Reworking a nanobody against the antiterminator Rof, one step at a time

The target here is Rof, a transcriptional antiterminator from a Flavobacteriales bacterium; the stretch used may be only one domain of it. The binder is a nanobody, a single antibody domain that reaches its target mostly through three loops, CDR1, CDR2 and CDR3. Every structure and every change in binding below is the output of a computer model judging predicted interfaces, and nothing has been measured in a lab. Residue numbers simply count along each chain as shown.

Target, Rof: MSDYDPIDCSLYDRYEAAATLRQLVELRLTDGTLRTGRIRDLQVRDKVEWMVLDQTPDIRLDMISEMRILM

Starting nanobody: QVQLVESGGGLVQAGGSLRLSCAASGLTVSTSSMGWFRQAPGKEREFVAAILRSGRLIYADSVKGRFTISRDNSKNTQYLQMNSLKPEDTAVYYCAATLFSSRPSPDGGDYWGQGTQVTVSS

The two are predicted to dock like this:
Amino acid sequence: MSDYDPIDCSLYDRYEAAATLRQLVELRLTDGTLRTGRIRDLQVRDKVEWMVLDQTPDIRLDMISEMRILM
Amino acid sequence: QVQLVESGGGLVQAGGSLRLSCAASGLTVSTSSMGWFRQAPGKEREFVAAILRSGRLIYADSVKGRFTISRDNSKNTQYLQMNSLKPEDTAVYYCAATLFSSRPSPDGGDYWGQGTQVTVSS
């Protein structure tokens, strides 16, 4: 298994805030693809951090290059 | 199982104050992200205030300086102190919680109370 470094606390805080505020977000992944959804959970599985969205597969937090609040 | 029960709503004149309470069971307020939302007739539910797990406070611009969110860990309760109330604050106010499963909790997700009516007369 590859090592995983947790993301910055300030970035984690941004994801937590968006979930708590029930915001619709757009995520740009490191491969350039876009995902849209509401964050339903933040999880740690096998020392890797994941974002659970309501209509897409879970996303590793280190694979997100940008988050934008859509409303 | 998670339950959120709001209280403290009512009728108040403009300029007045109310304090809303949200008693929680099935979660711990000090380690949960908690908040308040409101919905006026004919409008979408909107964010009012939140306290994150980190302790960070977030307020909607329309309530900054007038509303204060807090929690009392010994009573497992969060509060919304509403001062300088305006008629446009009239709404059903909902307590909300987000549980994160970053530890071994299988019940991550969003939770809502049933709401409490706040009516501000001019």

In its predicted pose, the starting nanobody covers a helical stretch of Rof (D13, E16, A17, A19, T20 and L21), the loop residue R22 just after it, and a neighboring strand (D41, L42 and Q43). The helix offers two acids, D13 and E16, with small or greasy residues among them. The binder answers with positive charge from CDR2: its R53 forms a salt bridge with the target's E16, and its R56 another with D13. S33 in CDR1 hydrogen-bonds to E16 and T20. CDR3 supplies F100, which nestles among E16, A19, D41 and L42, and D110, which pairs its negative charge with the target's R22 and R40. Each step below changes the best design so far, which we call the parent.

The first step is S33A+M34Y, two neighboring swaps in CDR1. This variant is predicted to bind the target less tightly than the parent, so the parent stays. S33 hydrogen-bonds to the target's E16 and T20 and rests against T20, while M34 only grazes T20. The model does not settle on a trustworthy placement for the variant, so its new contacts are unknown. Alanine cannot make a side-chain hydrogen bond, which may be part of the loss, but tyrosine arrived at the same time and the two effects can't be separated.

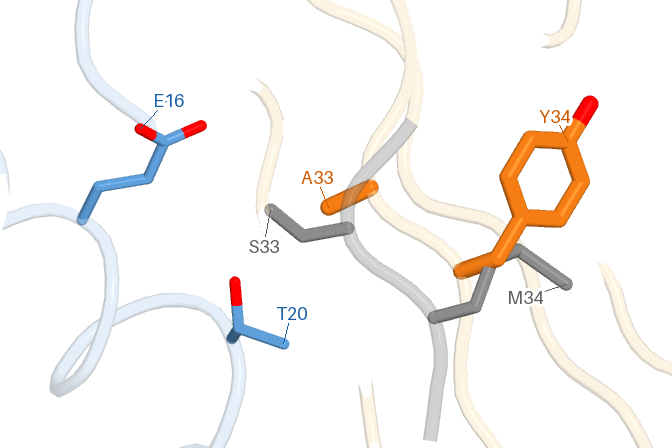
S33A+M34Y beside the target's E16 and T20, with the old side chains in gray, the new ones in orange and the target's residues in blue. Here and below, any dashes link polar atoms that lie close in one sampled model; the description keeps to bonds found in a majority of the models.

Next come two adjacent swaps in CDR3, G109D+D110Y. The consequence is weakened binding, according to the model, and the parent is kept. G109 lightly touches the target's R40, and D110 sits against R22 while forming salt bridges with R22 and R40. The pair moves the negative charge one position along and puts an aromatic ring where it used to be. The variant's own pose is not reliable. One possibility is that position 109 has little room for a side chain, but this step alone can't say which swap does the harm.

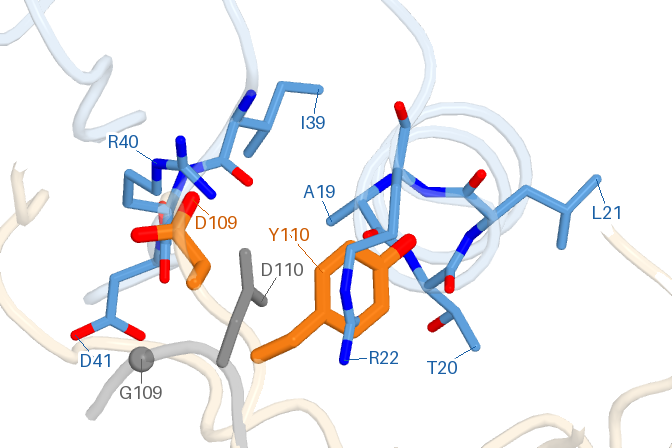
G109D+D110Y laid onto the earlier design's pose, near the target's R22 and R40.

The third step stays in CDR3 with F100G+S102I. Relative to the parent, the pair makes the nanobody a poorer binder by prediction, and it is dropped. F100 is one of the binder's broadest contacts, touching E16 and A19 on the target's helix and D41 and L42 on its strand. S102 has no steady contact with the target. Glycine has no side chain to fill the space F100 occupied, which probably matters, though the added isoleucine may contribute. Again, the model gives no dependable pose for the variant.

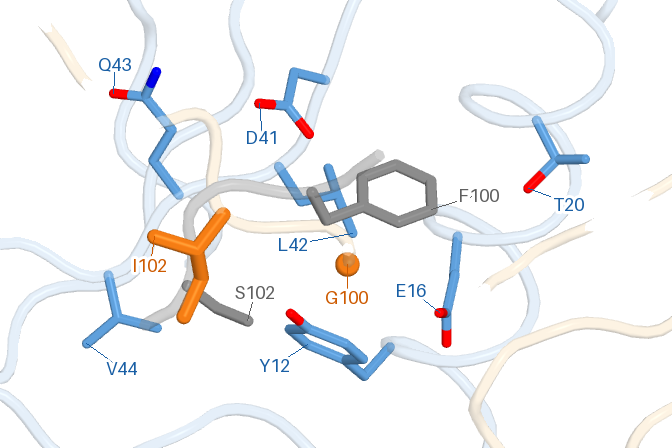
F100G+S102I, with the target's E16, D41 and L42 among the residues drawn.

Now a single swap in CDR2, R53E. This mutant is expected to bind the target less avidly than the parent, which therefore remains in place. R53 meets the target's E16 in three ways: its backbone hydrogen-bonds to it, its side chain lies against it, and the two opposite charges form a salt bridge. Glutamate reverses the binder's charge, so two negative side chains would now face each other. That repulsion is the likeliest reason for the loss, although the variant's pose is too uncertain to show it.

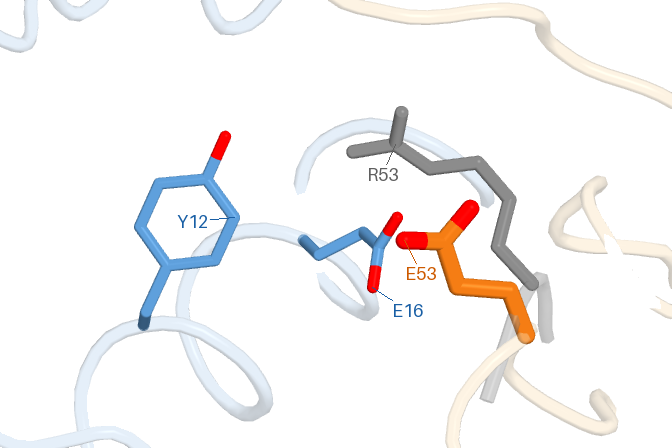
R53E near the target's E16 and Y12.

The next step pairs T31D in CDR1 with T98V in CDR3. Introduced together, these swaps improve the predicted binding, and the variant becomes the new parent. Neither T31 nor its replacement, D31, has a steady contact with the target. T98 hydrogen-bonds to the target's R22; V98 gives that up for light touches on A19, T20, R22 and R40. Elsewhere, R53 loses some of its packing against E16, and F100 its contact with A19. Valine's greasier side chain may suit the small residues at this spot, but the contacts alone don't explain the gain, and T31D could share the credit.

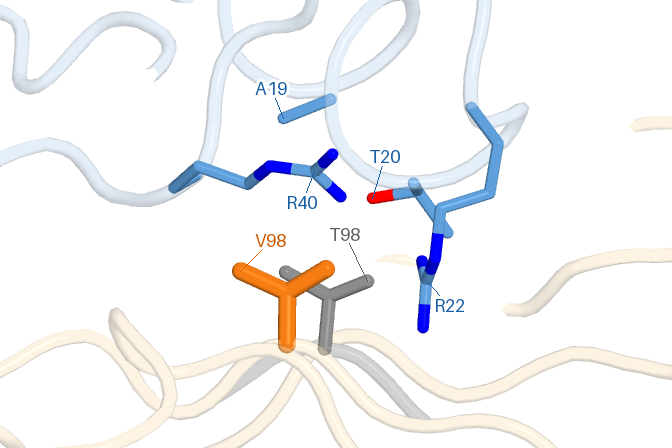
T98V among the target's A19, T20, R22 and R40.

From this new parent, L52S+F100S trims two large greasy side chains at once, one in CDR2 and one in CDR3. For this variant the predicted strength of binding shrinks, and by a wide margin, so the parent holds. L52 lies against the target's E16, A17 and T20, while F100 covers E16, D41 and L42. Serine is small and polar, so both sites probably lose much of their buried greasy surface. No trustworthy pose emerges, and the pair doesn't reveal which loss costs more.

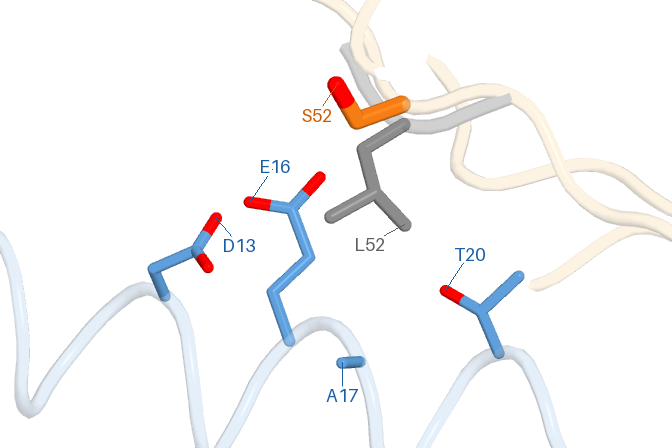
L52S laid onto the earlier design's pose, near the target's E16, A17 and T20.

R53K+S101G follows, one swap in CDR2 and one in CDR3. The variant is predicted to bind the target about as tightly as the parent, and it is not carried forward. K53 keeps the backbone hydrogen bond to the target's E16 but not the salt bridge. S101, which only brushes the strand, becomes a glycine whose backbone hydrogen-bonds with the backbone of L42. F100 regains A19, while R56 loses its packing on D13 and D110 its packing on R22. Lysine keeps the positive charge near E16, which may help explain why so little changes overall.

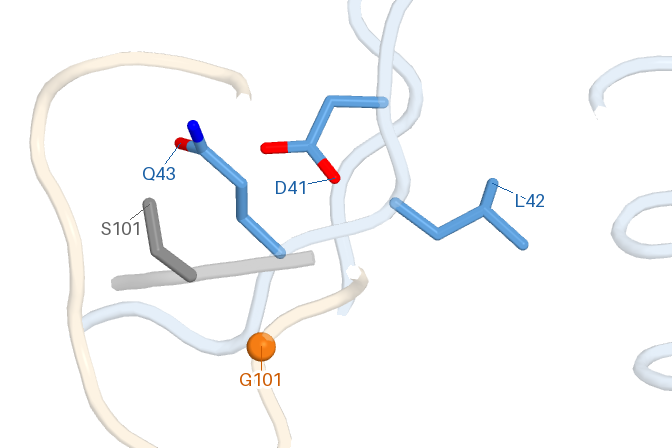
S101G beside the target's D41, L42 and Q43.

Back at the tip of CDR3, the next swap is G109I, this time alone. The consequence is strongly weakened binding in the model's estimate, and the parent stays. G109 only skims the target's R40, so little direct contact was at stake. Glycine is the smallest residue and isoleucine is bulky, so crowding, or a loop forced out of shape, is a reasonable guess. The variant has no reliable pose to confirm it.

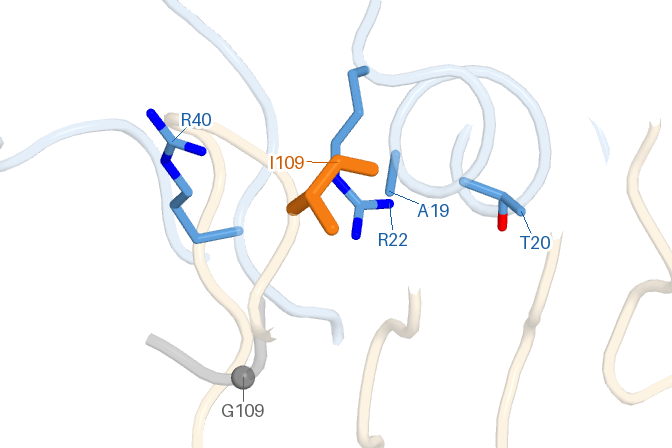
G109I laid onto the earlier design's pose, near the target's R22 and R40.

S33K returns to CDR1. Relative to the parent, it makes the nanobody a much poorer binder by prediction, and it is set aside. S33 still hydrogen-bonds to the target's E16 and T20 and rests against T20. Lysine's positive charge might seem welcome beside E16, but its side chain is far longer than serine's. Lack of room is the likelier problem, though the variant's pose is not dependable enough to check.

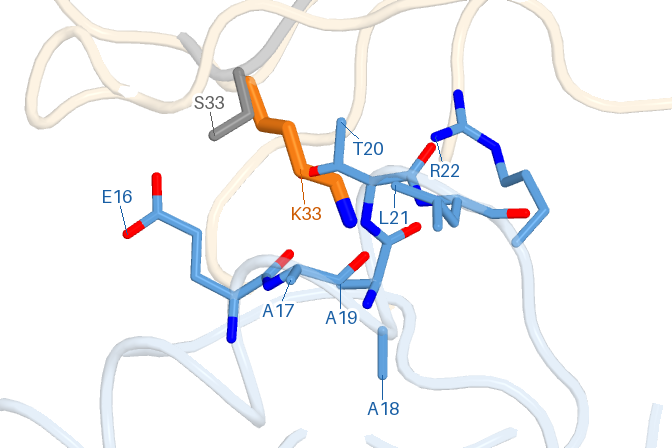
S33K laid onto the earlier design's pose, near the target's E16 and T20.

In CDR3, the next swap is G108V. This mutant should bind the target just as the parent does, so the parent is unchanged. G108 lightly touches the target's R40 and D41, and V108 settles more firmly against D41. R53 packs on E16 again, F100 regains A19, and the backbone of S101 hydrogen-bonds to D41, while R56 loses its packing on D13. The extra contacts bring no predicted benefit, and nothing in them explains why.

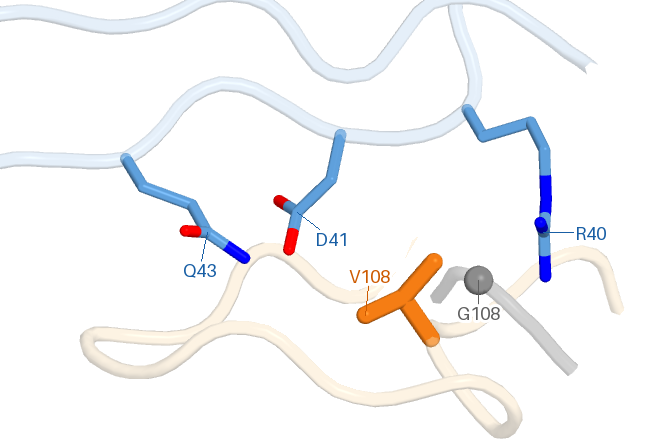
G108V near the target's D41 and R40.

I58Y+D110F puts an aromatic ring into CDR2 and another into CDR3. Introduced together, they improve the predicted binding, and this variant becomes the parent. I58 touches the target's L21, and Y58 reaches both A17 and L21. D110 gives up its salt bridges with R22 and R40, and F110 lies against T20 and R22 instead. Around them, R53 packs on E16 and S54 hydrogen-bonds to D13. L52 trades T20 for D13, R56 loses its packing on D13, and the backbone of A97 loses its hydrogen bond to R22. The larger rings may cover more of the target's surface, enough to offset the lost charge pairing, but the two swaps can't be credited separately.

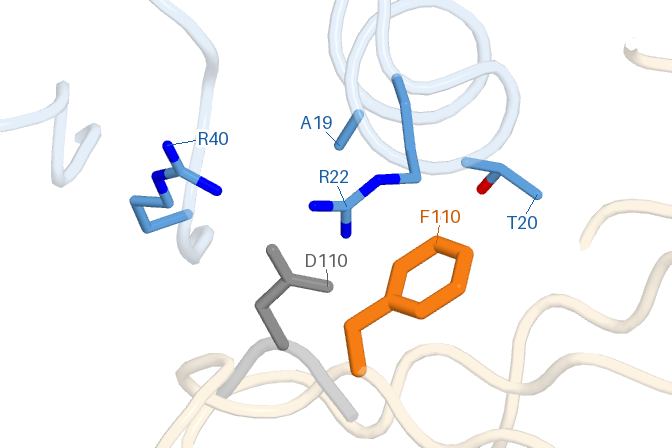
D110F near the target's T20, R22 and R40.

In this parent, R56 in CDR2 only lightly touches the target's D13, and the next swap is R56P. For this variant the predicted strength of binding shrinks, and the parent is kept. P56 has no steady contact with the target. S33 loses its packing on E16 and its hydrogen bond to T20, while L52 swaps D13 for T20. Proline removes a positive charge near an acidic residue, a plausible cost even where the contact is slight.

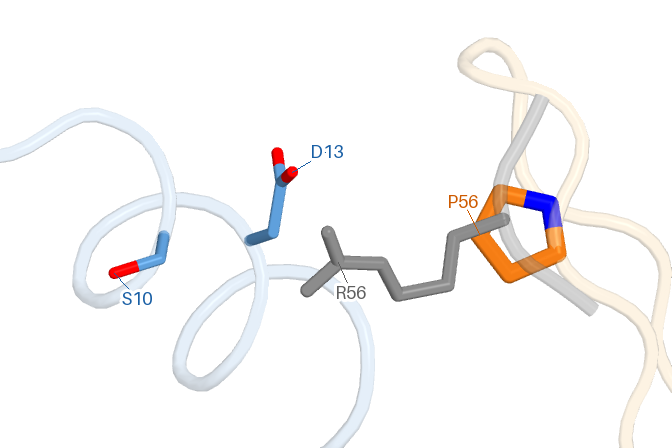
R56P near the target's D13 and S10.

V98Y enlarges a CDR3 side chain that now rests on the target's T20. The variant is predicted to bind far less tightly than the parent, and it goes no further. Y98 actually gains contacts, touching A19, R40 and D41 and hydrogen-bonding to the backbone of D41. Meanwhile S33 loses its hydrogen bond to T20, S54 loses its bond to D13, and L52 again moves from D13 to T20. Tyrosine's bulk may disturb these neighbors, though the contacts don't fully account for so large a drop.

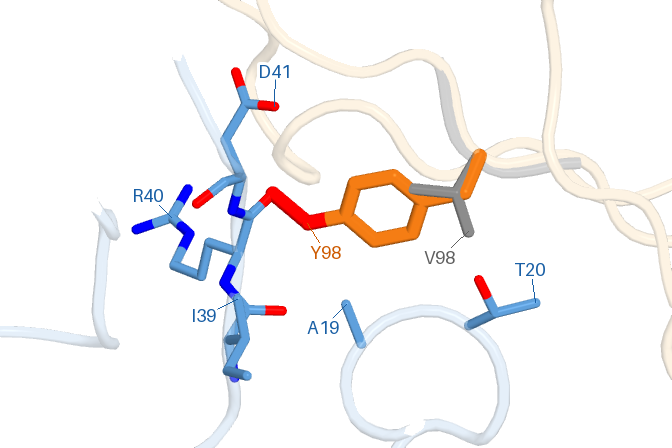
V98Y among the target's A19, R40 and D41.

Position 56 comes up again with R56E. The consequence is weakened binding, by the model's reckoning, and the parent remains. E56 has no steady contact with the target, and the changes elsewhere match those seen with proline: S33 loses E16 and its hydrogen bond to T20, and L52 trades D13 for T20. Glutamate puts a negative charge near the acidic D13, where the two would be expected to repel.

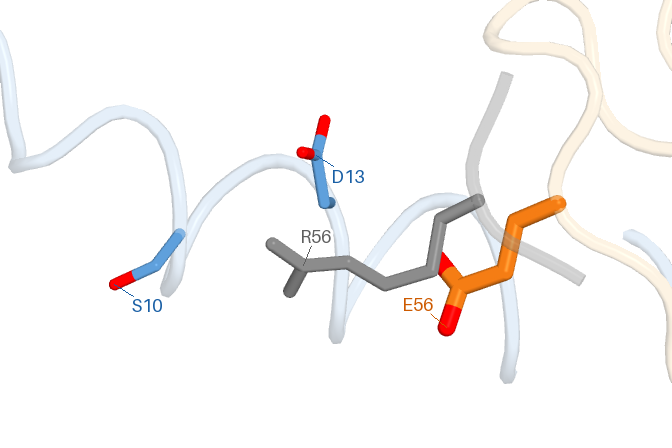
R56E near the target's D13 and S10.

S105Y changes a CDR3 residue that has no steady contact with the target. Relative to the parent, it makes the nanobody a better binder by prediction, and it becomes the parent. Y105 doesn't touch the target steadily either, so the contacts offer no explanation. An effect on the loop's own shape is possible, but nothing here shows it.

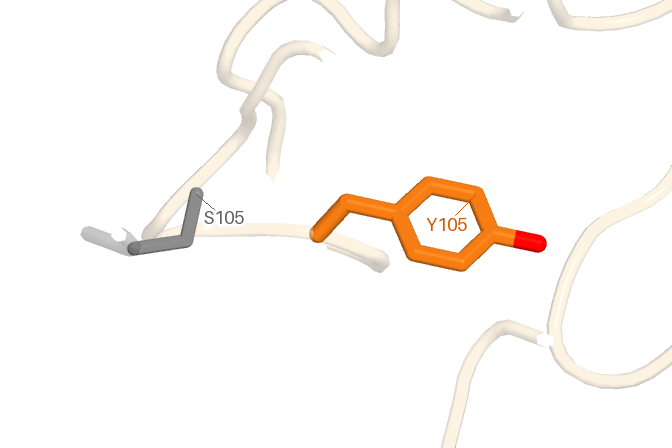
S105Y, with the old binder laid onto the new pose and no target residue close enough to draw.

S32A makes a similarly remote change in CDR1. This mutant should bind the target more avidly than the parent, according to the model, and it is carried forward. Neither S32 nor A32 has a steady contact with the target, so this gain is also unexplained by the interface.

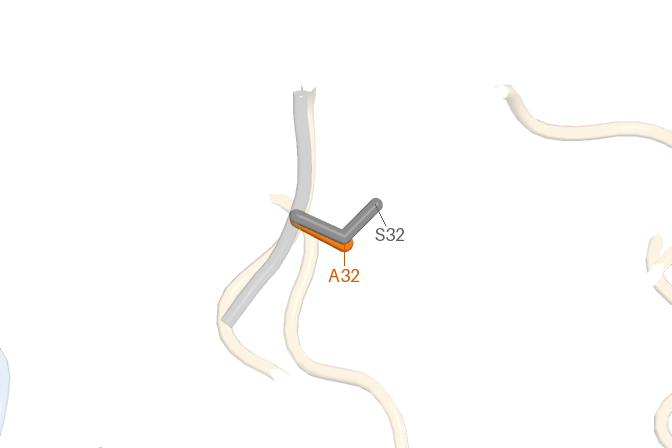
S32A, with no target residue close enough to draw.

That last variant is the overall best, and it is predicted to bind far better than the starting nanobody. It carries T31D, S32A, I58Y, T98V, S105Y and D110F, and the model is confident in its interface.

Final nanobody: QVQLVESGGGLVQAGGSLRLSCAASGLTVSDASMGWFRQAPGKEREFVAAILRSGRLYYADSVKGRFTISRDNSKNTQYLQMNSLKPEDTAVYYCAAVLFSSRPYPDGGFYWGQGTQVTVSS

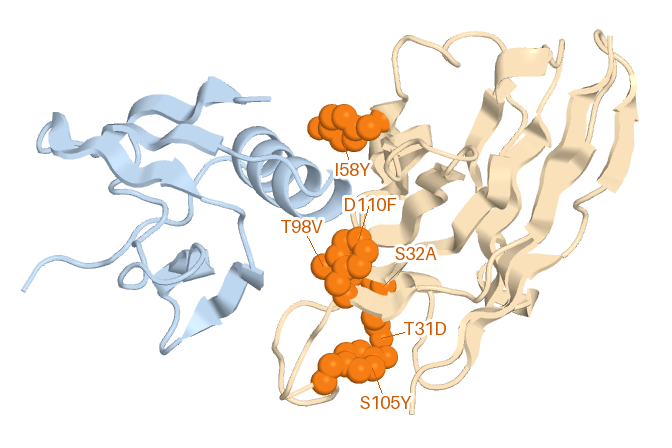
The whole final complex, with the target in pale blue, the binder in pale orange and the side chains that differ from the start as orange spheres.

What do the predictions favor against this face of Rof? Facing the target's E16, they favor a positive side chain at position 53: glutamate hurts, while lysine, tried alongside S101G, roughly holds its ground. Arginine at 56 is also preferred near D13, since both proline and glutamate cost predicted binding even though its contact there is light. At 33, a small polar serine that can hydrogen-bond to E16 and T20 looks best. Lysine is much worse, and alanine also loses, though only in company with M34Y.

The greasy contacts appear to matter too. L52 along the helix and F100 between helix and strand are worth keeping large, although every trim there came with another swap. Aromatic rings at 58 and 110 look favorable as a pair, with neither proven alone. Valine suits position 98, where tyrosine is far too much despite its extra contacts. Position 109 is best left as glycine: isoleucine there is strongly disfavored, and aspartate did poorly alongside D110Y.

The main things to avoid, then, are negative charge facing D13 or E16, and bulk at 33, 98 or 109. Counting contacts is not enough, either: V98Y gained several and fell far behind, while S105Y and S32A gained none and moved ahead for reasons the interface does not reveal.